Interviewer: The target is MobI, from Alcaligenaceae, possibly just one domain of it: MRDWEHLSRTNETSERDDVTSDELDSVGRTFVQNVRDLVEQELYVVATDARKAADIFWEINQEVRESGVAGEQGYFGTRVRVLNKSIAATWHKNRFVPGPGDKKKVFSTHLEKGLGPRYPTKTFKGARDWELEAIQVTEDRYSLLRQRSNALSKIRRALSEYERLLDKCYQE

The starting design is a 79-residue minibinder: DLDKIIKKLFKEVRKYYNEYQERLYNGEGEEAERLFKASDKLDDLMDEVDNLQDDKDRPDEEVIEILEEAIDTLKKVLS

This is the structural model for those sequences.
């Protein structure tokens, strides 16, 4: 338990704190590093959760493909990456065209999310009924995880500002 | 003003990416293969650009720099 009662007393008393400026600076730097590490750890958790959502989408996609029902193959794919300390949970539209030697080529077009935590529903125009349902469920999870990732970025930037203030307090 | 510049840069990035997609679909031979090999790199680039739109606390100057680098990357692939 912190001794907040000590800090509530006026500093007009004859008692003085023994803690040096170097020790206060060191505690502040340790705080910054510890929070930075926890933010990175939490980003990994967020990214893992987003990948699990993507895996569920792909399981549904695979089940439809394996069913062999003609005309039900999906057009959309998803992936999750961590780029510049933020998640990228994104969608692309696939086109299947003939390739060399009777093999099919897949052309994937990156879909624009625009502003906000969700892709607009119109982005998925042409999706199969099962596919649109799976996309919406996946997007429900992605939306919250994108927002959590953005919140972690705000904490990271606040830590950088705090570190600059430590510089001003103790090293200038 | 910087808000107008940033909006134009986002539109310009999307314009070049759309041109890349069109050339990829219409291309043949070594040109099409070269463009196809760039697809992973350009997908990563577009993911980063999309994340940038939602990063409201990032300084405008940094946003401009990132978007200009993205445009330069797309132009090099298209050249």
């Amino acid at each position: 338990m912190r001794d907040w009662e000590h800090l509530s007393r006026t500093n007009e008393t004859s008692e003085r704190d023994d803690v040096t400026s170097d020790e206060l600076d060191s505690v502040g730097r340790t705080f910054v590093q510890n929070v930075r590490d926890l933010v990175e750890q939490e980003l990994y958790v967020v990214a893992t959760d987003a990948r699990k959502a993507a895996d569920i989408f792909w399981e549904i996609n695979q089940e439809v493909r394996e069913s062999g029902v003609a005309g039900e193959q999906g057009y959309f794919g998803t992936r999750v990456r961590v780029l510049n300390k933020s998640i990228a949970a994104t969608w692309h539209k696939n086109r299947f065209v003939p390739g060399p030697g009777d093999k099919k080529k897949v052309f994937s077009t990156h879909l624009e999310k625009g502003l906000g935590p969700r892709y607009p529903t119109k982005t998925f125009k042409g999706a199969r009924d099962w596919e649109l349902e799976a996309i919406q469920v996946t997007e429900d999870r992605y939306s919250l995880l994108r927002q959590r990732s953005n919140a972690l970025s705000k904490i990271r930037r606040a830590l950088s500002e705090y570190e600059r203030l430590l510089d001003k307090c103790y090293q200038e | 003003d910087l808000d107008k510049i940033i909006k134009k840069l986002f539109k310009e990035v999307r314009k070049y990416y759309n041109e890349y997609q069109e050339r990829l679909y219409n291309g043949e031979g070594e040109e099409a293969e070269r463009l196809f090999k760039a697809s992973d790199k350009l997908d990563d680039l577009m993911d980063e650009v999309d994340n940038l739109q939602d990063d409201k606390d990032r300084p405008d100057e940094e946003v401009i720099e990132i978007l200009e680098e993205a445009i330069d990357t797309l132009k090099k692939v298209l050249s």

Where do they meet?

Designer: The binder's first two helices lie against target strands bearing Arg79, Arg81, Phe107 and His110, and the loop that follows. A binder loop reaches the target helix carrying Lys154 and Arg157. All structures and binding effects here are computed, not measured.

Interviewer: Binder Tyr25 rests on target Arg95 and Phe107, and binder Asp57 on target Lys154. How would Tyr25Glu/Asp57Lys change predicted engagement?

Designer: It weakens it, and no reliable pose emerges. Losing an aromatic ring could hurt, as could putting lysine beside a positive helix.

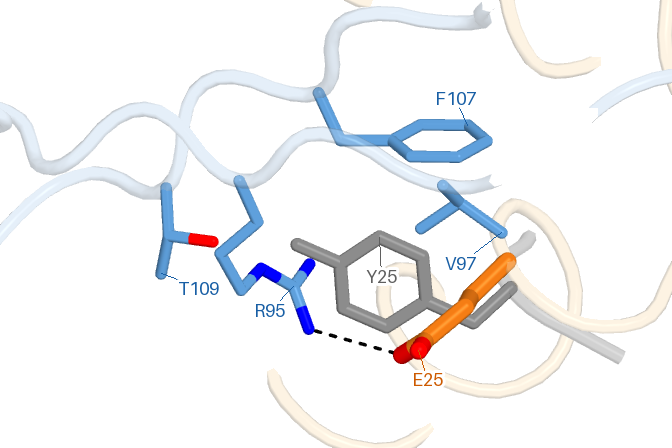
Tyr25Glu near target Arg95 and Phe107, with the old side chain gray, the new one orange and target residues blue. These views use one predicted model apiece and draw its polar contacts as dashes; some don't hold up in repeat predictions, and the text doesn't count them.

Interviewer: Will Arg14Lys/Asp47Glu strengthen predicted binding? Binder Arg14 pairs with target Glu112, while binder Asp47 pairs with target Arg79 and hydrogen-bonds to His110.

Designer: No, it weakens it, leaving the pose uncertain. Both charges are preserved, so side-chain shape or reach may matter.

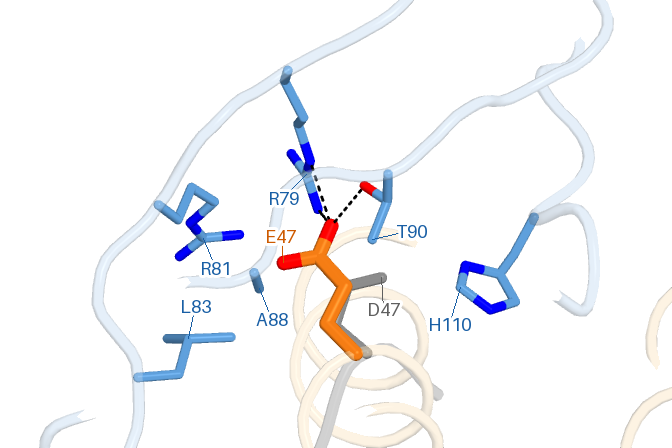
Asp47Glu with target Arg79, Arg81 and His110.

Interviewer: Binder Asp43 grazes target Arg79 and His110, and binder Asp44 forms salt bridges with target Arg79 and Arg81. True or false: Asp43Arg/Asp44Gly is predicted to favor binding.

Designer: False; it disfavors binding, with no dependable pose. Removing two acids beside those arginines may be costly, and glycine can destabilize a helix.

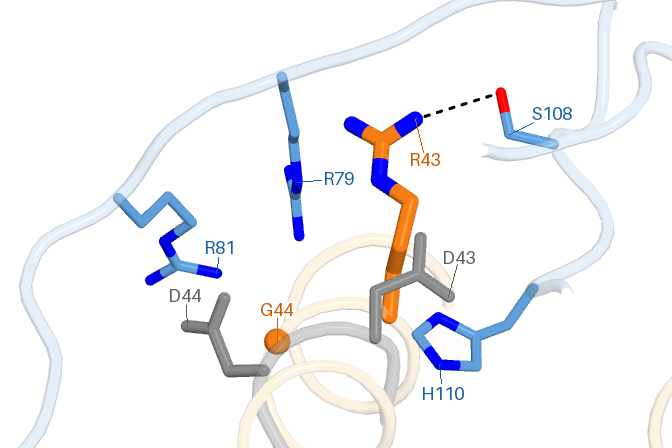
Asp43Arg/Asp44Gly beside target Arg79 and Arg81.

Interviewer: Take that same Asp44 with binder Glu48, which touches target Leu83. What does Asp44Arg/Glu48Asp do to modelled engagement?

Designer: It leaves it about unchanged. Binder Arg44 lies against target Arg81 despite their like charges, and Asp48 still touches Leu83. Binder Asp43 and Asp47 gain salt bridges to that arginine, perhaps compensating.

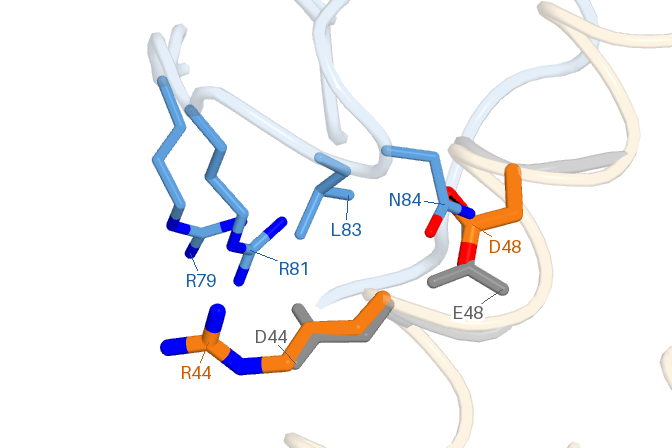
Asp44Arg/Glu48Asp near target Arg79, Arg81 and Leu83.

Interviewer: Besides its polar contacts, binder Asp47 sits against target Leu83, Ala88 and Thr90. Binder Lys56 only brushes target Leu115. Should Asp47Glu/Lys56Tyr engage more strongly?

Designer: No, less strongly by prediction, without a trustworthy pose. Both mutants containing Glu47 fare worse, hinting that the longer acid fits poorly, though neither isolates it.

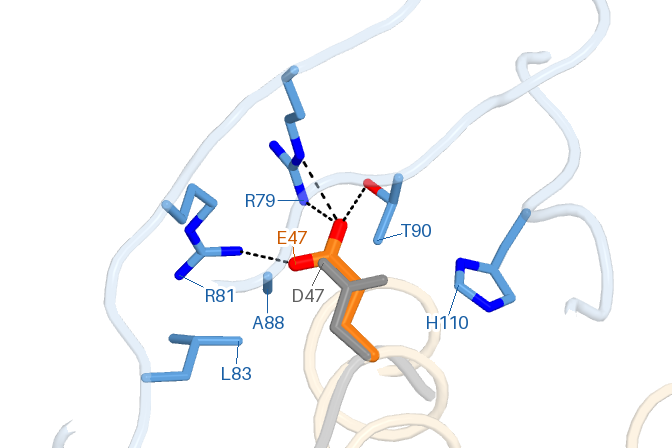
Asp47Glu among target Leu83, Ala88 and Thr90.

Interviewer: Binder Asp54 pairs with target Lys113 and bonds to the Gly116 backbone, and binder Asp55 pairs with target Arg157. True or false: the predictions favor Asp54Glu/Asp55Ser.

Designer: False; they disfavor it and offer no convincing pose. Lengthening one acid and removing the other may disturb those contacts.

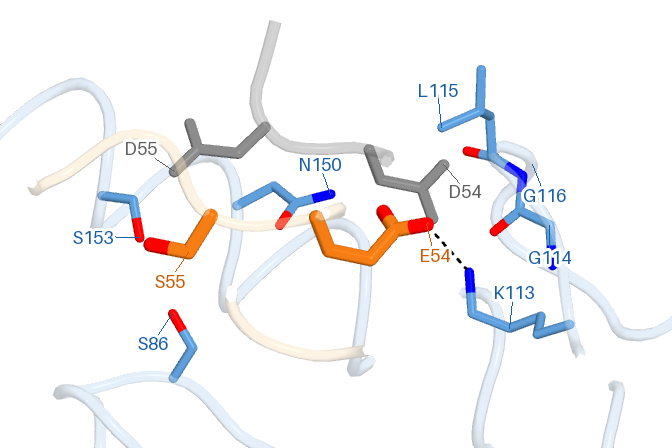
Asp54Glu/Asp55Ser near target Lys113, Gly116 and Ser153.

Interviewer: Binder Asp50 hydrogen-bonds to target His110. How would Asp50Gln affect computed engagement?

Designer: Hardly at all. The glutamine bonds instead to the backbone of target Lys113 and Gly114, while binder Asp54 loses target Gly116. It looks like an even trade.

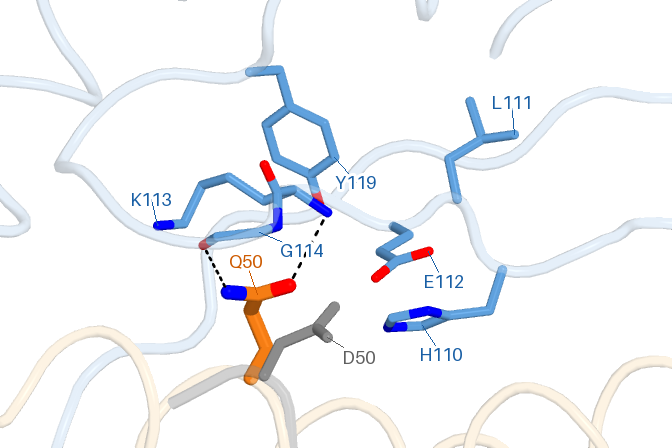
Asp50Gln with target His110, Lys113 and Gly114.

Interviewer: Binder Tyr17 lies on target His110 and bonds to its backbone, and binder Asp55 has its bridge to target Arg157. Will Tyr17Leu/Asp55Glu tighten predicted binding?

Designer: No, it is far weaker, with no credible pose. Leucine lacks tyrosine's ring and hydroxyl, a plausible cause, but Glu55 may contribute.

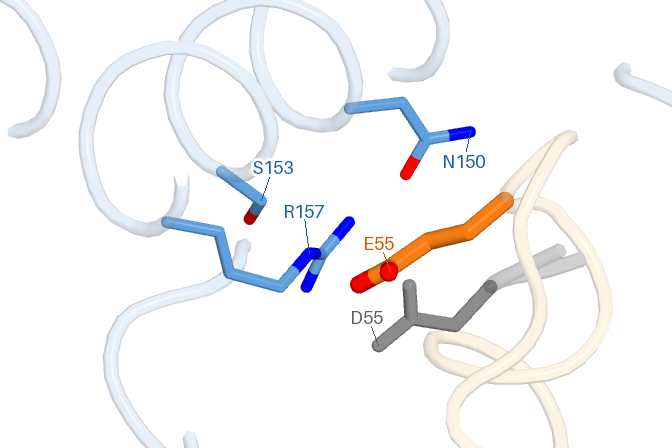
Asp55Glu, laid onto the earlier design's pose, near target Ser153 and Arg157.

Interviewer: Binder Leu24 contacts target Phe107, and binder Asp57 target Lys154. True or false: Leu24Ile/Asp57Tyr should favor binding.

Designer: True, in the prediction, and it becomes the best design so far. Ile24 touches target Val97 as well as Phe107, and Tyr57 covers Ser153 and Lys154. Binder Tyr20 and Phe36 also join the interface. Broader packing probably outweighs losses such as the salt bridge from binder Asp55.

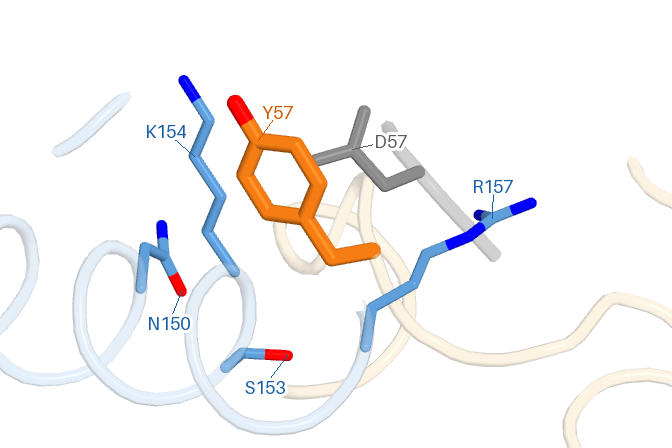
Asp57Tyr beside target Ser153 and Lys154.

Interviewer: From that design, how would Gln21Glu/Tyr57Met change predicted engagement? Binder Gln21 now barely reaches target Thr109 and His110, and Tyr57 has the contacts you describe.

Designer: It stays about level, so neither mutation is kept. Glu21 pairs with target Arg95 and bonds to Thr109, while Met57 lies along Lys154 and Arg157. Methionine may stand in for the ring, or the two changes may cancel.

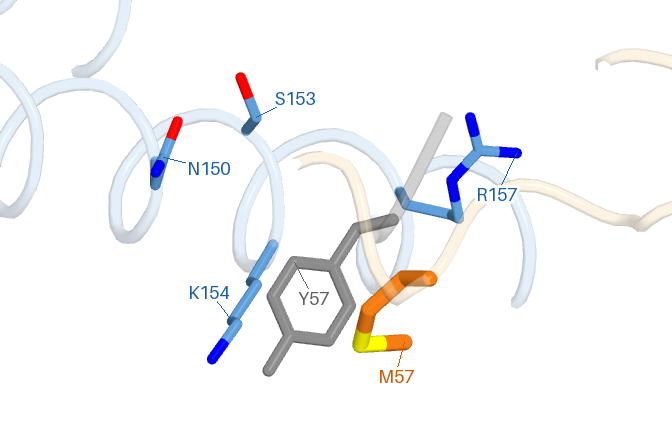
Tyr57Met near target Lys154 and Arg157.

Interviewer: Here binder Tyr25 touches target Arg95 and Val97, and binder Asp54 holds target Lys113 and Gly116. Is Tyr25Trp/Asp54His expected to bind more strongly?

Designer: No, less strongly. Trp25 keeps the same neighbors, but His54 only skims the target. The lost salt bridge and backbone bond are the likelier cause.

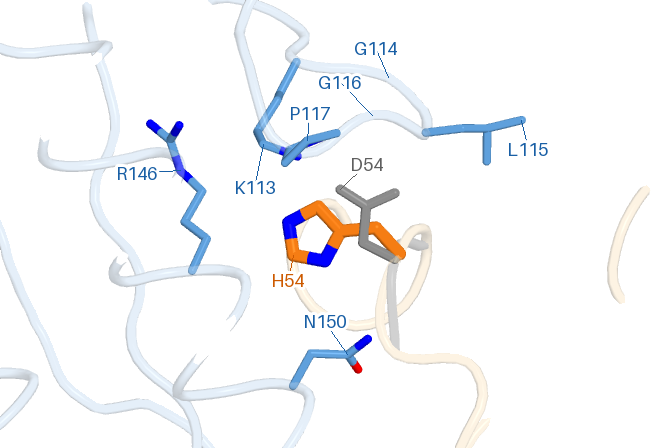
Asp54His beside target Lys113, Leu115 and Gly116.

Interviewer: Binder Arg14 still pairs with target Glu112, and binder Ile66 scarcely touches target Asn84. True or false: Arg14Trp/Ile66Lys favors modelled binding.

Designer: True, making this the best design so far. Trp14 gives up the salt bridge but spreads across target His110, Leu111 and Glu112, while Lys66 stays marginal. The broad ring probably explains the gain, although it is not tested alone.

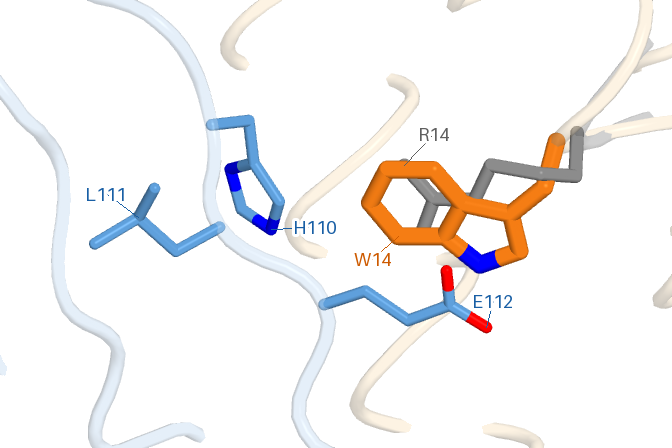
Arg14Trp against target His110, Leu111 and Glu112.

Interviewer: In this design, binder Gln21 touches target Phe107 and hydrogen-bonds to Thr109. What would Gln21Val do to predicted engagement?

Designer: It strengthens it, and is carried forward. Valine sits against both target residues without the hydrogen bond. A compact nonpolar group seems to suit this spot, whereas glutamate, in an earlier double mutant, brings no net gain.

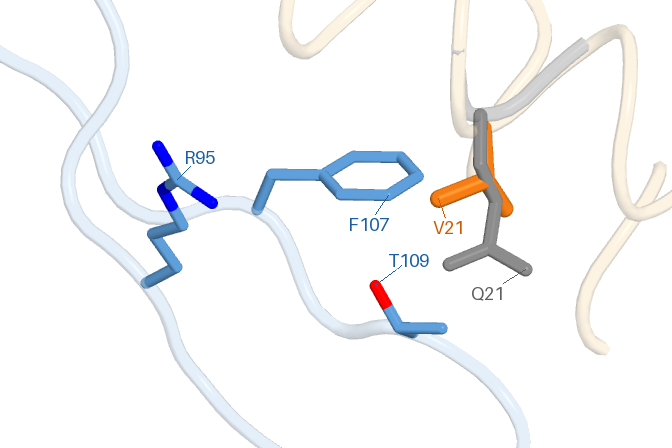
Gln21Val near target Phe107 and Thr109.

Interviewer: Binder Glu33 just reaches target Gly99, Pro100 and Lys105, and binder Ser39 meets target Phe107. Will Glu33Arg/Ser39Thr improve computed binding?

Designer: No, it weakens it. Arg33 finds no stable partner, and Thr39 still meets target Phe107. Repulsion from target Lys105 is possible, but the contacts don't settle it.

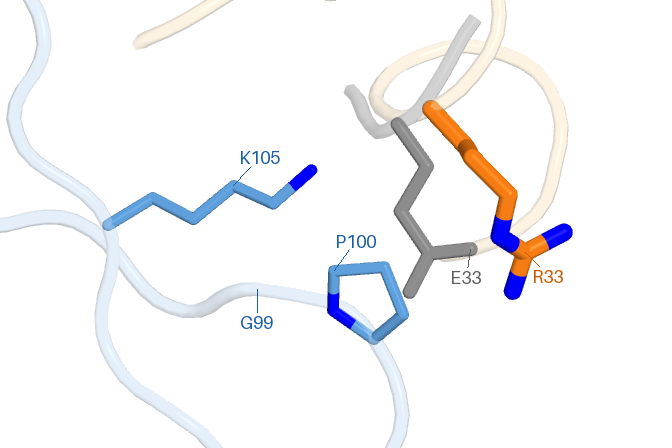
Glu33Arg near target Gly99, Pro100 and Lys105.

Interviewer: Binder Ser39 remains on target Phe107, and binder Asp43 is barely in contact with target Arg79, Ser108 and His110. True or false: Ser39His/Asp43Phe is predicted to help.

Designer: False; binding is about unaffected. His39 adds target Ser108, and Phe43 settles against Arg79, His92, Ser108 and His110. Why the extra contact brings no gain is unclear.

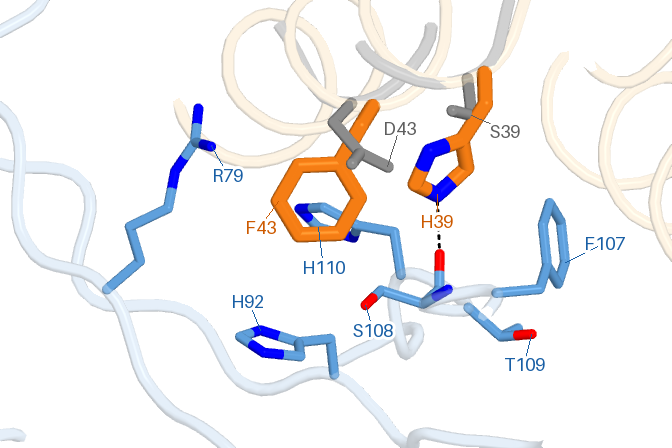
Ser39His/Asp43Phe with target Arg79, His92, Phe107 and His110.

Interviewer: Binder Asp43 keeps those light contacts, while binder Tyr57 now spans target Asn150, Ser153, Lys154 and Arg157. How would Asp43Asn/Tyr57Asp change expected engagement?

Designer: It weakens it. Asn43 remains peripheral, and Asp57 forms a salt bridge with target Lys154 but loses the other three neighbors. Coverage probably matters more here than charge pairing, consistent with the earlier tyrosine and methionine mutants.

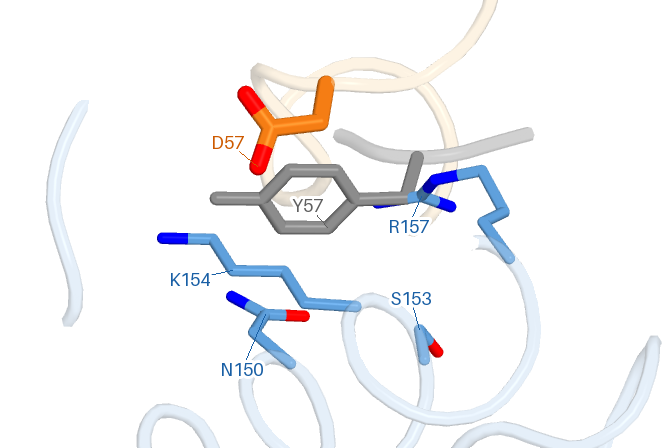
Tyr57Asp near target Asn150, Ser153, Lys154 and Arg157.

Interviewer: Which design comes out best overall?

Designer: The one carrying Arg14Trp/Gln21Val/Leu24Ile/Asp57Tyr/Ile66Lys, predicted to bind far better than the start, with a confidently modelled interface: DLDKIIKKLFKEVWKYYNEYVERIYNGEGEEAERLFKASDKLDDLMDEVDNLQDDKYRPDEEVIEKLEEAIDTLKKVLS

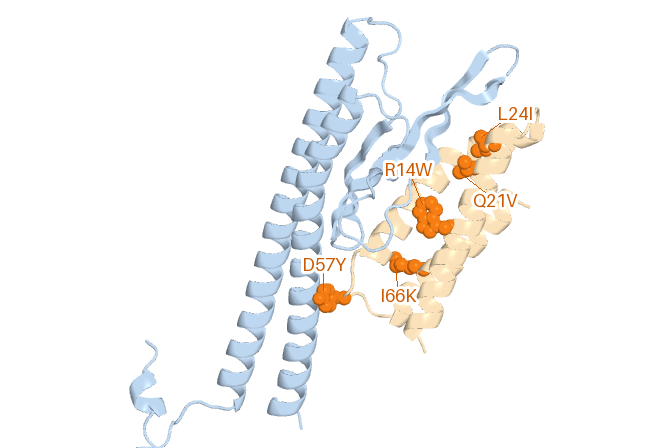
The final complex, with the target pale blue, the binder pale orange and side chains that differ from the start as orange spheres.

Interviewer: What does this target want from a binder?

Designer: The predictions favor nonpolar packing around target Phe107, supplied by binder Tyr20, Val21, Ile24, Tyr25 and Phe36. They favor binder Trp14 and Tyr17 over target His110, and a large uncharged side chain at binder position 57 along the target helix. Between these patches, they favor short acids: binder Asp47 facing target Arg79 and Arg81, and binder Asp54 facing target Lys113. Binder Asn51 adds hydrogen bonds to the target backbone, while positions 44 and 50 appear more tolerant.

They argue against lengthening or replacing those two acids, removing the tyrosines at 17 and 25, or putting a charge at 57, although that evidence comes from paired mutations. An extra salt bridge or added bulk does not guarantee better predicted binding.